Exposed protein surfaces pose a chemical dilemma: their hydrophobic side chains favor burial, while the charged groups beside them need water or a polar partner. This site on the thioredoxin domain of human endoplasmic reticulum resident protein 27 mixes both kinds across helices, strands and loops. The binder is a nanobody of 126 residues.

Target sequence: EPTWLTDVPAAMEFIAATEVAVIGFFQDLEIPAVPILHSMVQKFPGVSFGISTDSEVLTHYNITGNTICLFRLVDNEQLNLEDEDIESIDATKLSRFIEINSLHMVTEYNPVTV

Starting nanobody: EVQLVESGGGLVQPGGSLRLSCAASGRTSDINFLAWYRQAPGKGRELVAGITSRDNTAYADSVKGRFTISRDNAKNTLYLQMNSLRPEDTAVYYCAAISRSSRSGRRTRDDAYDYWGQGTLVTVSS

Computed backbone of the complex, before any changes:
């Protein structure tokens, strides 16, 4: 299950503690993107998944609509799926977003890091 | 390796102010996140405030508006300015750091911090 991020310090700590974080920032939970985000947790065990509906958290990250963000630690980058991409989201599209933008997609993912 | 040393704790009356310092030494360029935690007697540690490598800050609701986290990169020092202190702020305050260079696995648990200071005691009492 994604981790519920209920305040800004928790969200910042969550993002800082992992190489890749994927967080759903949602205005409400009755949208298709929510169950699709949940389905990704088992598929990407190296990725930390979060979810938030807290207004202060969304404001901190400049979220004005329903958005799924990917945060990369190595280059401190934030990548967003929003607008039409969220409205037309499915499991395949979200999987590709995570795969393409995740730094551990390469074959030299090192087994000594266990 | 990074070493963190806190200072600035002491006894203060309700409504007073203190400034805590945390001196960082060693390989400080790899630090992604710095935080102040506190632990009151008989309670668990709680996050007070955090600051990212890009100076984005966040505060626990219990201290928002009263405490200010900051840092001086030239001195490798983290600060916590504590104003309008209350008896419930009484605790040992710890400095903690998350380092980029020790990260390759992705467990996002309560053990996210790589380095901890020894703590400095703040007592708010009349």
């Amino acid at each position: 299950e994604p981790t519920w991020l209920t305040d800004v310090p928790a969200a910042m700590e969550f993002i800082a503690a992992t190489e890749v974080a994927v967080i759903g920032f949602f205005q409400d939970l009755e949208i298709p993107a929510v169950p699709i985000l949940h389905s990704m947790v088992q598929k990407f065990p190296g990725v930390s998944f979060g979810i938030s509906t807290d207004s202060e958290v969304l404001t901190h990250y400049n979220i004005t609509g329903n958005t799924i963000c990917l945060f990369r630690l190595v280059d401190n980058e934030q990548l967003n799926l929003e607008d039409e991409d969220i409205e037309s989201i499915d499991a395949t599209k979200l999987s590709r977003f995570i795969e393409i933008n995740s730094l551990h997609m390469v074959t030299e993912y090192n087994p000594v890091t266990v | 390796e990074v070493q963190l040393v806190e200072s600035g704790g002491g006894l203060v009356q309700p409504g007073g102010s203190l400034r805590l310092s945390c001196a960082a030494s060693g390989r400080t360029s790899d630090i992604n996140f710095l935080a102040w935690y506190r632990q009151a007697p008989g309670k668990g540690r709680e996050l007070v405030a955090g600051i990212t490598s890009r100076d984005n800050t966040a505060y626990a609701d219990s201290v928002k508006g009263r405490f200010t986290i900051s840092r001086d990169n030239a001195k490798n020092t983290l600060y916590l300015q504590m104003n309008s202190l209350r008896p419930e702020d009484t605790a040992v305050y710890y400095c903690a750091a998350i380092s980029r260079s020790s990260r390759s696995g992705r467990r996002t648990r309560d053990d996210a911090y790589d380095y901890w200071g020894q703590g400095t005691l703040v007592t708010v009492s009349s």

All structures and effects described here come from computation, and none has been measured. Numbering is sequential along each chain rather than by an antibody scheme. Each mutant is made from, and compared with, the best design so far, called the incumbent. The starting nanobody has no reliably predicted binding position.

The pair F33L and R103G, in the binder's CDR1 and CDR3 loops, leaves predicted affinity as poor as before. An aromatic ring becomes aliphatic and a long cationic side chain disappears, but with neither design docking convincingly, there are no contacts to compare. The starting design remains the incumbent.

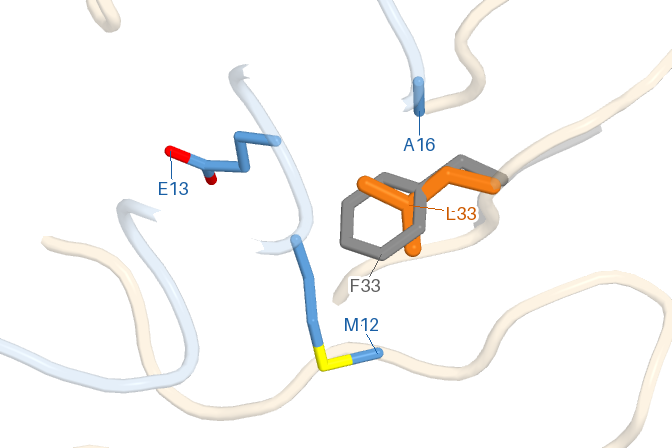
Binder substitution F33L, with the old side chain in gray, the new one in orange, and target residues M12, E13 and A16 in blue. In every panel, a dashed line is a polar contact in that particular model; the text goes by what most predictions agree on, which may be fewer bonds.

I98L is expected to leave the complex just as unpromising. The substitution only moves a branch point within a hydrophobic CDR3 side chain. No dependable binding mode appears, so I98 stays.

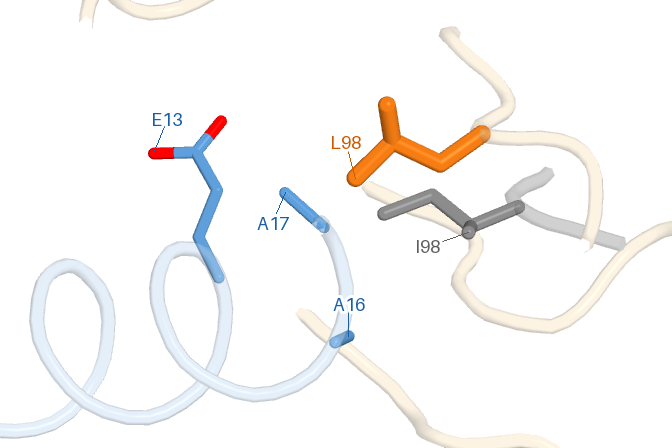
Binder substitution I98L beside target E13, A16 and A17.

Mutant T108G, modelled against the target, shows no change in affinity. Glycine removes a hydroxyl and allows the CDR3 backbone more freedom, yet the binder still cannot be placed reliably. T108 is retained.

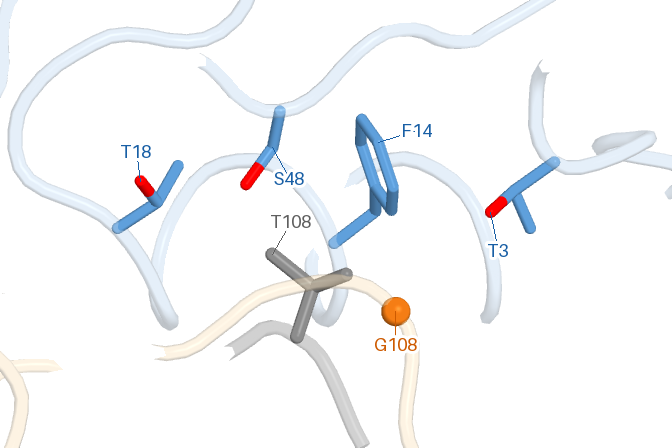
Binder substitution T108G with target T3, F14, T18 and S48.

N56D together with R103L greatly improves predicted affinity, and a well-defined complex emerges. In CDR2, binder D56 rests against target M12 and hydrogen-bonds to target H60, a plausible partner for a carboxylate. Binder L103 lies against target A17, T18 and E19. This mutant alone cannot tell us which substitution matters, and both pass into the new incumbent.

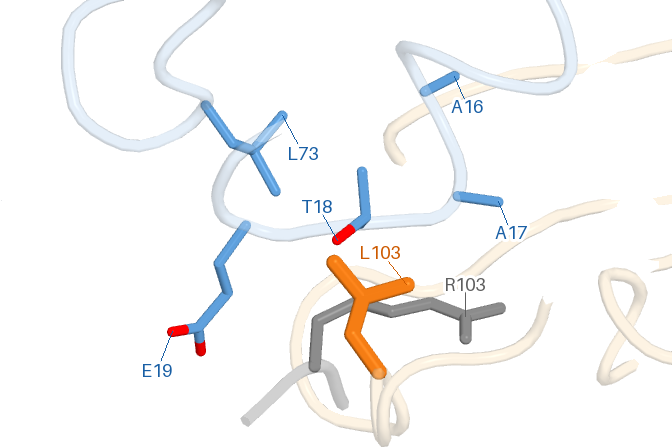
Binder substitution R103L with target A16, A17, T18, E19 and L73.

The reversion L103R is expected to leave the complex about as strong. Arginine gives up leucine's contacts and finds no stable partner, while binder L47 gains contact with target E13. Because this mutant differs from the start only by N56D, it points to the aspartate as the source of the earlier gain. The incumbent keeps L103.

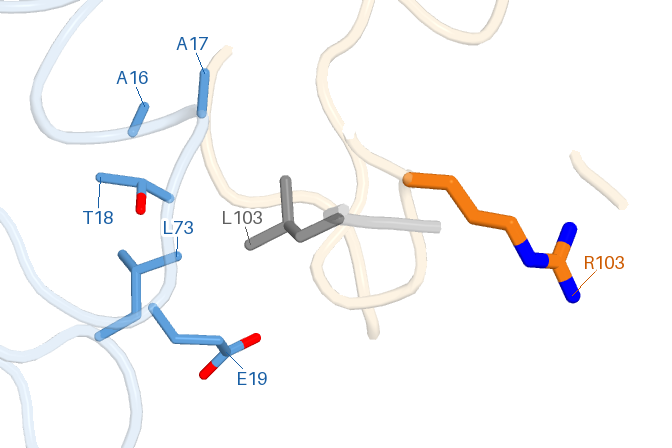
Binder substitution L103R with target A16, A17, T18, E19 and L73.

Mutant D56S shows a large loss in computed affinity. Where aspartate engages target M12 and H60, serine leaves the whole binder without a trustworthy placement. Serine can hydrogen-bond, but it is shorter and neutral. Since neutral asparagine also fares poorly, the charge probably matters. D56 stays.

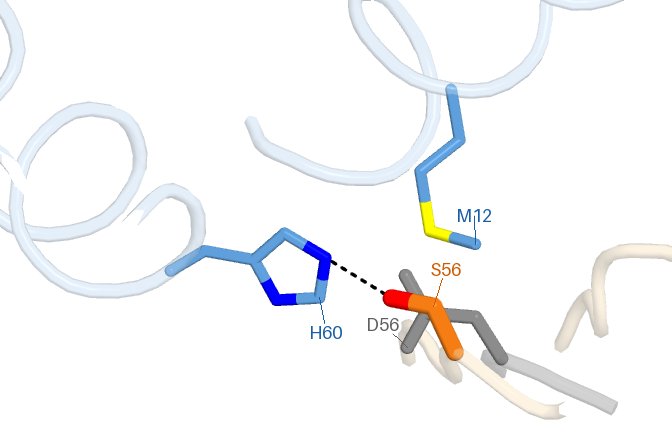
Binder substitution D56S beside target M12 and H60.

R109I weakens predicted affinity. The CDR3 arginine lies against target E13 and forms a salt bridge with it, whereas isoleucine only grazes target T3 and E13. Binder L47 and I98 pick up contact with E13, and binder R100 replaces N32 against target L73. The lost salt bridge is a tempting explanation, but one mutant cannot establish it. The substitution is dropped.

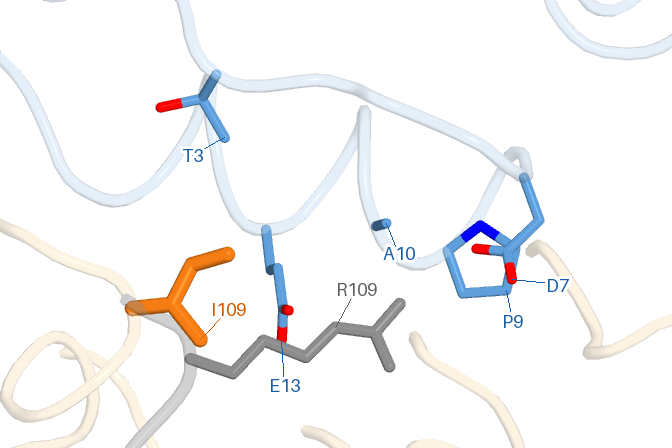
Binder substitution R109I with target T3, D7, P9, A10 and E13.

R109K is expected to leave binding roughly unchanged. Lysine keeps the positive charge but makes no lasting target contact. Elsewhere, binder L47 meets target E13, binder D56 settles against target H60, and R100 again takes over from N32. The salt bridge thus looks dispensable, and isoleucine may suffer instead from its branched, hydrophobic bulk near an acidic residue. The incumbent stands.

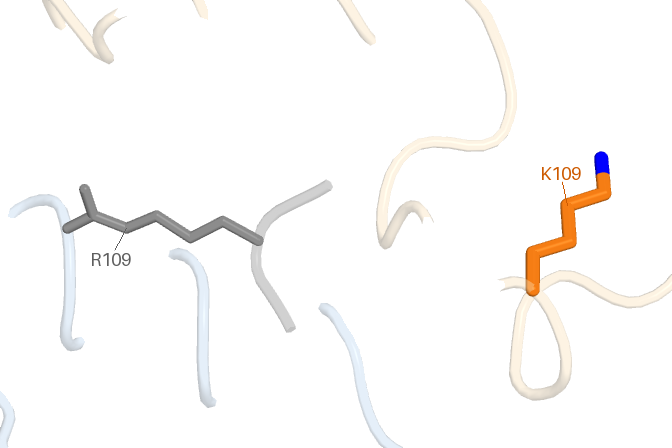
Binder substitution R109K, with the old binder laid onto the new pose and no target residue near enough to draw.

Mutant D56F brings a large loss in predicted affinity, and the defined complex disappears. A phenyl ring might seem suited to target M12, but it cannot reproduce aspartate's hydrogen bond to target H60. Hydrophobic bulk is apparently no replacement for a compact carboxylate, and D56 is kept.

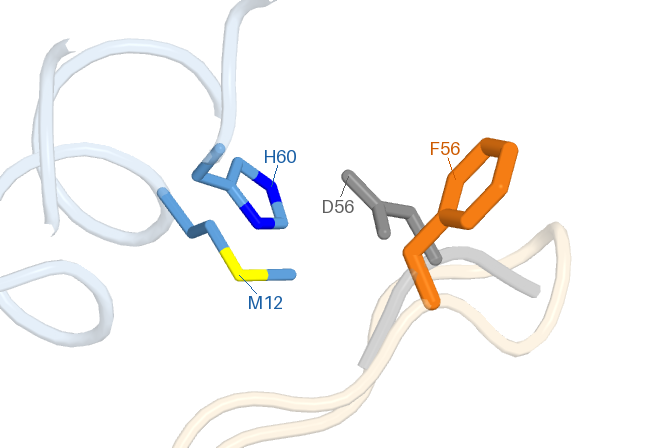
Binder substitution D56F beside target M12 and H60.

R54S with L103Y leaves computed affinity about as is. Binder R54 touches target N76 and hydrogen-bonds to its backbone, while serine holds no persistent contact. Tyrosine only brushes target A17 and T18, where leucine sits more closely, and binder A58 loses target M12. In possible compensation, binder L47 and I98 reach target E13, and binder S104 hydrogen-bonds to the backbone of target G46. Neither substitution is carried forward.

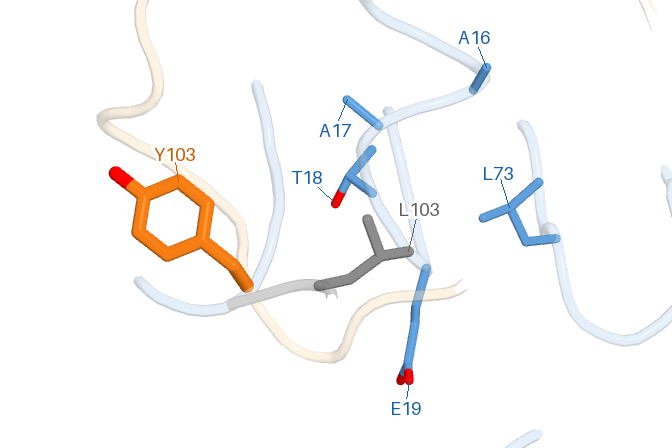
Binder substitution L103Y with target A16, A17, T18, E19 and L73.

Y59L is expected to strengthen the complex. Both side chains at this CDR2 position merely skim target P9, so local contacts do not explain the gain. The effect may be indirect: binder L47 gains target E13 and binder R100 replaces N32 at target L73, although those shifts also occur in mutants that bring no benefit. L59 joins the incumbent.

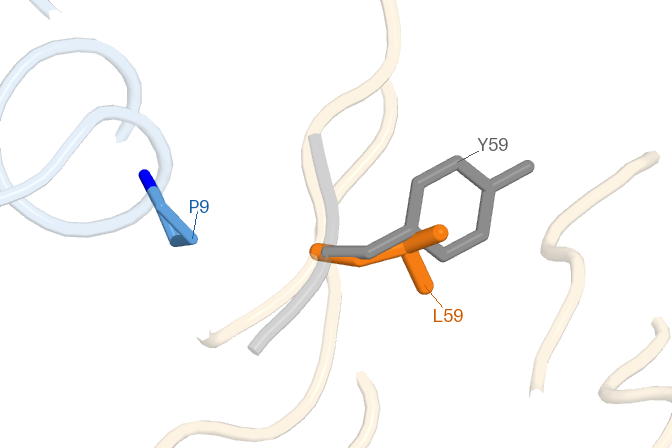
Binder substitution Y59L beside target P9.

Mutant L59I shows a probable loss in modelled affinity. Isoleucine touches target P9 as lightly as leucine does, and the differences lie farther away. Binder I98 loses target A16, binder R54 gains target V114, and binder R100 leaves target L73 for Y109 and the backbone of V112. Branching nearer the backbone might alter how the binder sits, but this is uncertain. L59 remains.

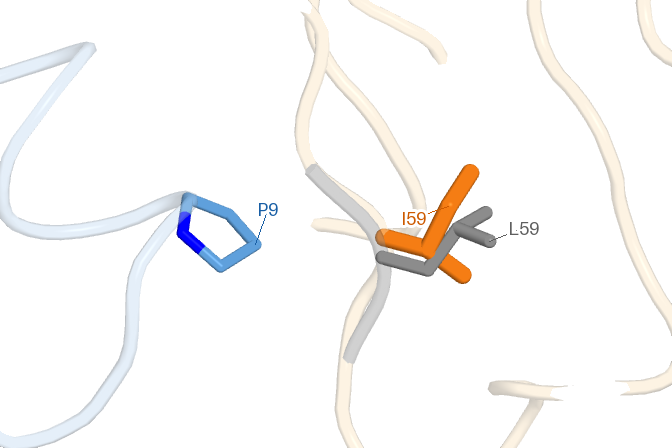
Binder substitution L59I beside target P9.

D56S, now made in the presence of L59, weakens predicted affinity. This time the binder stays docked, but serine scarcely reaches target M12 and H60, and the hydrogen bond is gone. Binder I98 and R100 lose target A16 and L73 respectively, while binder R106 gains target V47. Aspartate is preferred in both backgrounds and is retained.

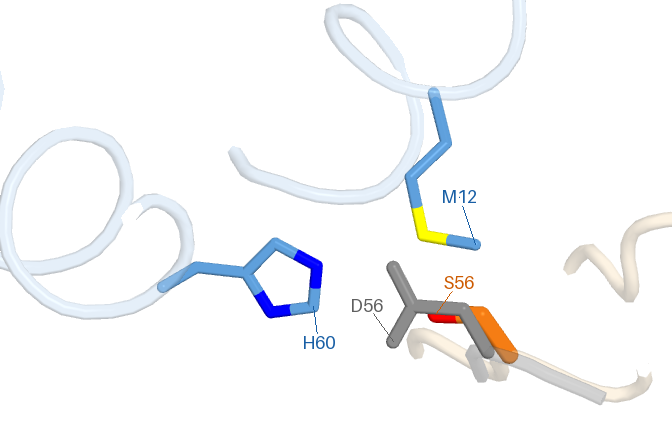
Binder substitution D56S with target M12 and H60.

R109G is expected to strengthen the complex. In this incumbent the arginine no longer has a stable target partner, and glycine itself only grazes target E13. The notable change is nearby, where binder R106 gains hydrogen bonds to the backbone of target V41, F44 and P45, even as binder I98 and R100 release target A16 and L73. Glycine may let CDR3 bend in a way that arginine, lysine and especially isoleucine resist, though the latter two were modelled with Y59. This mutant becomes the incumbent.

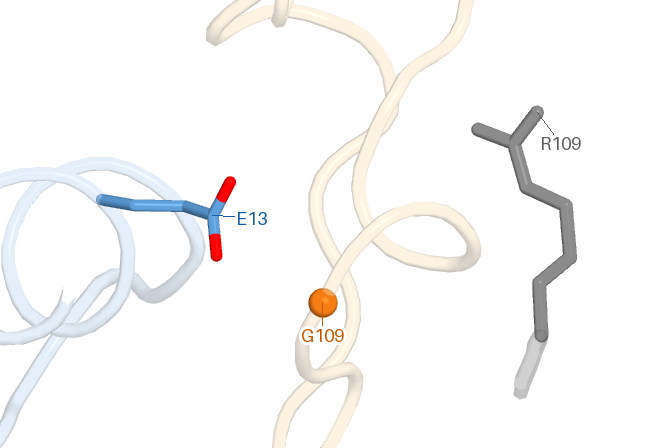
Binder substitution R109G near target E13, with the old binder laid onto the new pose.

Mutant R100Y shows essentially no change in computed affinity. The CDR3 tyrosine leans on target L73, which arginine hardly reaches, and binder I98 regains target A16, but binder L103 loses target E19. These exchanges may cancel, a reminder that a new hydrophobic contact need not improve a design. R100 stays.

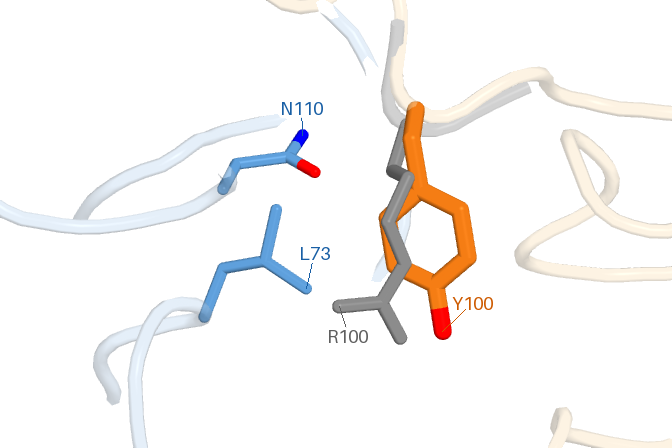
Binder substitution R100Y with target L73 and N110.

The best design overall carries N56D, Y59L, R103L and R109G. It is predicted to bind far better than the start, with a confidently modelled interface.

Final nanobody: EVQLVESGGGLVQPGGSLRLSCAASGRTSDINFLAWYRQAPGKGRELVAGITSRDDTALADSVKGRFTISRDNAKNTLYLQMNSLRPEDTAVYYCAAISRSSLSGRRTGDDAYDYWGQGTLVTVSS

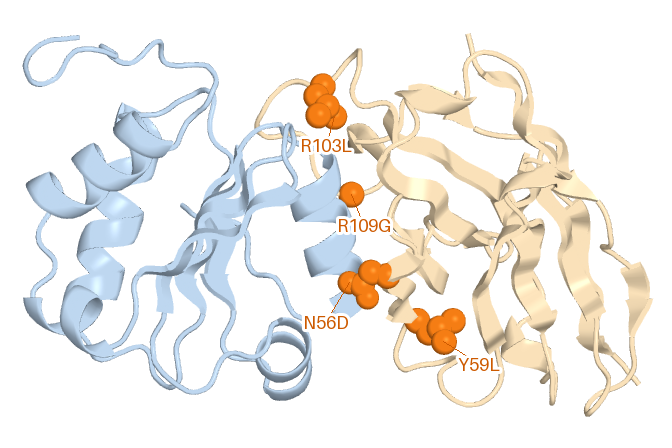
The whole final complex, with the target in pale blue, the binder in pale orange, and side chains that differ from the start as orange spheres.

The predictions favor, above all, aspartate at binder position 56, facing target M12 and H60. They also favor leucine at 59 and glycine at 109, the latter perhaps helping binder R106 reach the target backbone at V41, F44, P45 and V47. Binder positions 100 and 103 tolerate either charged or hydrophobic side chains.

The remaining interface is supported mainly by modelled contacts. Nonpolar binder residues F33, L47, A58 and I98 cover the target helix between V8 and A17, while binder Y37 and Y113 offer hydrogen bonds to its charged E13. Binder K64 forms a salt bridge with target E56, although the like-charged binder D61 lies close by. The predictions argue against asparagine, serine or phenylalanine at 56, against isoleucine at 109, and probably against isoleucine at 59.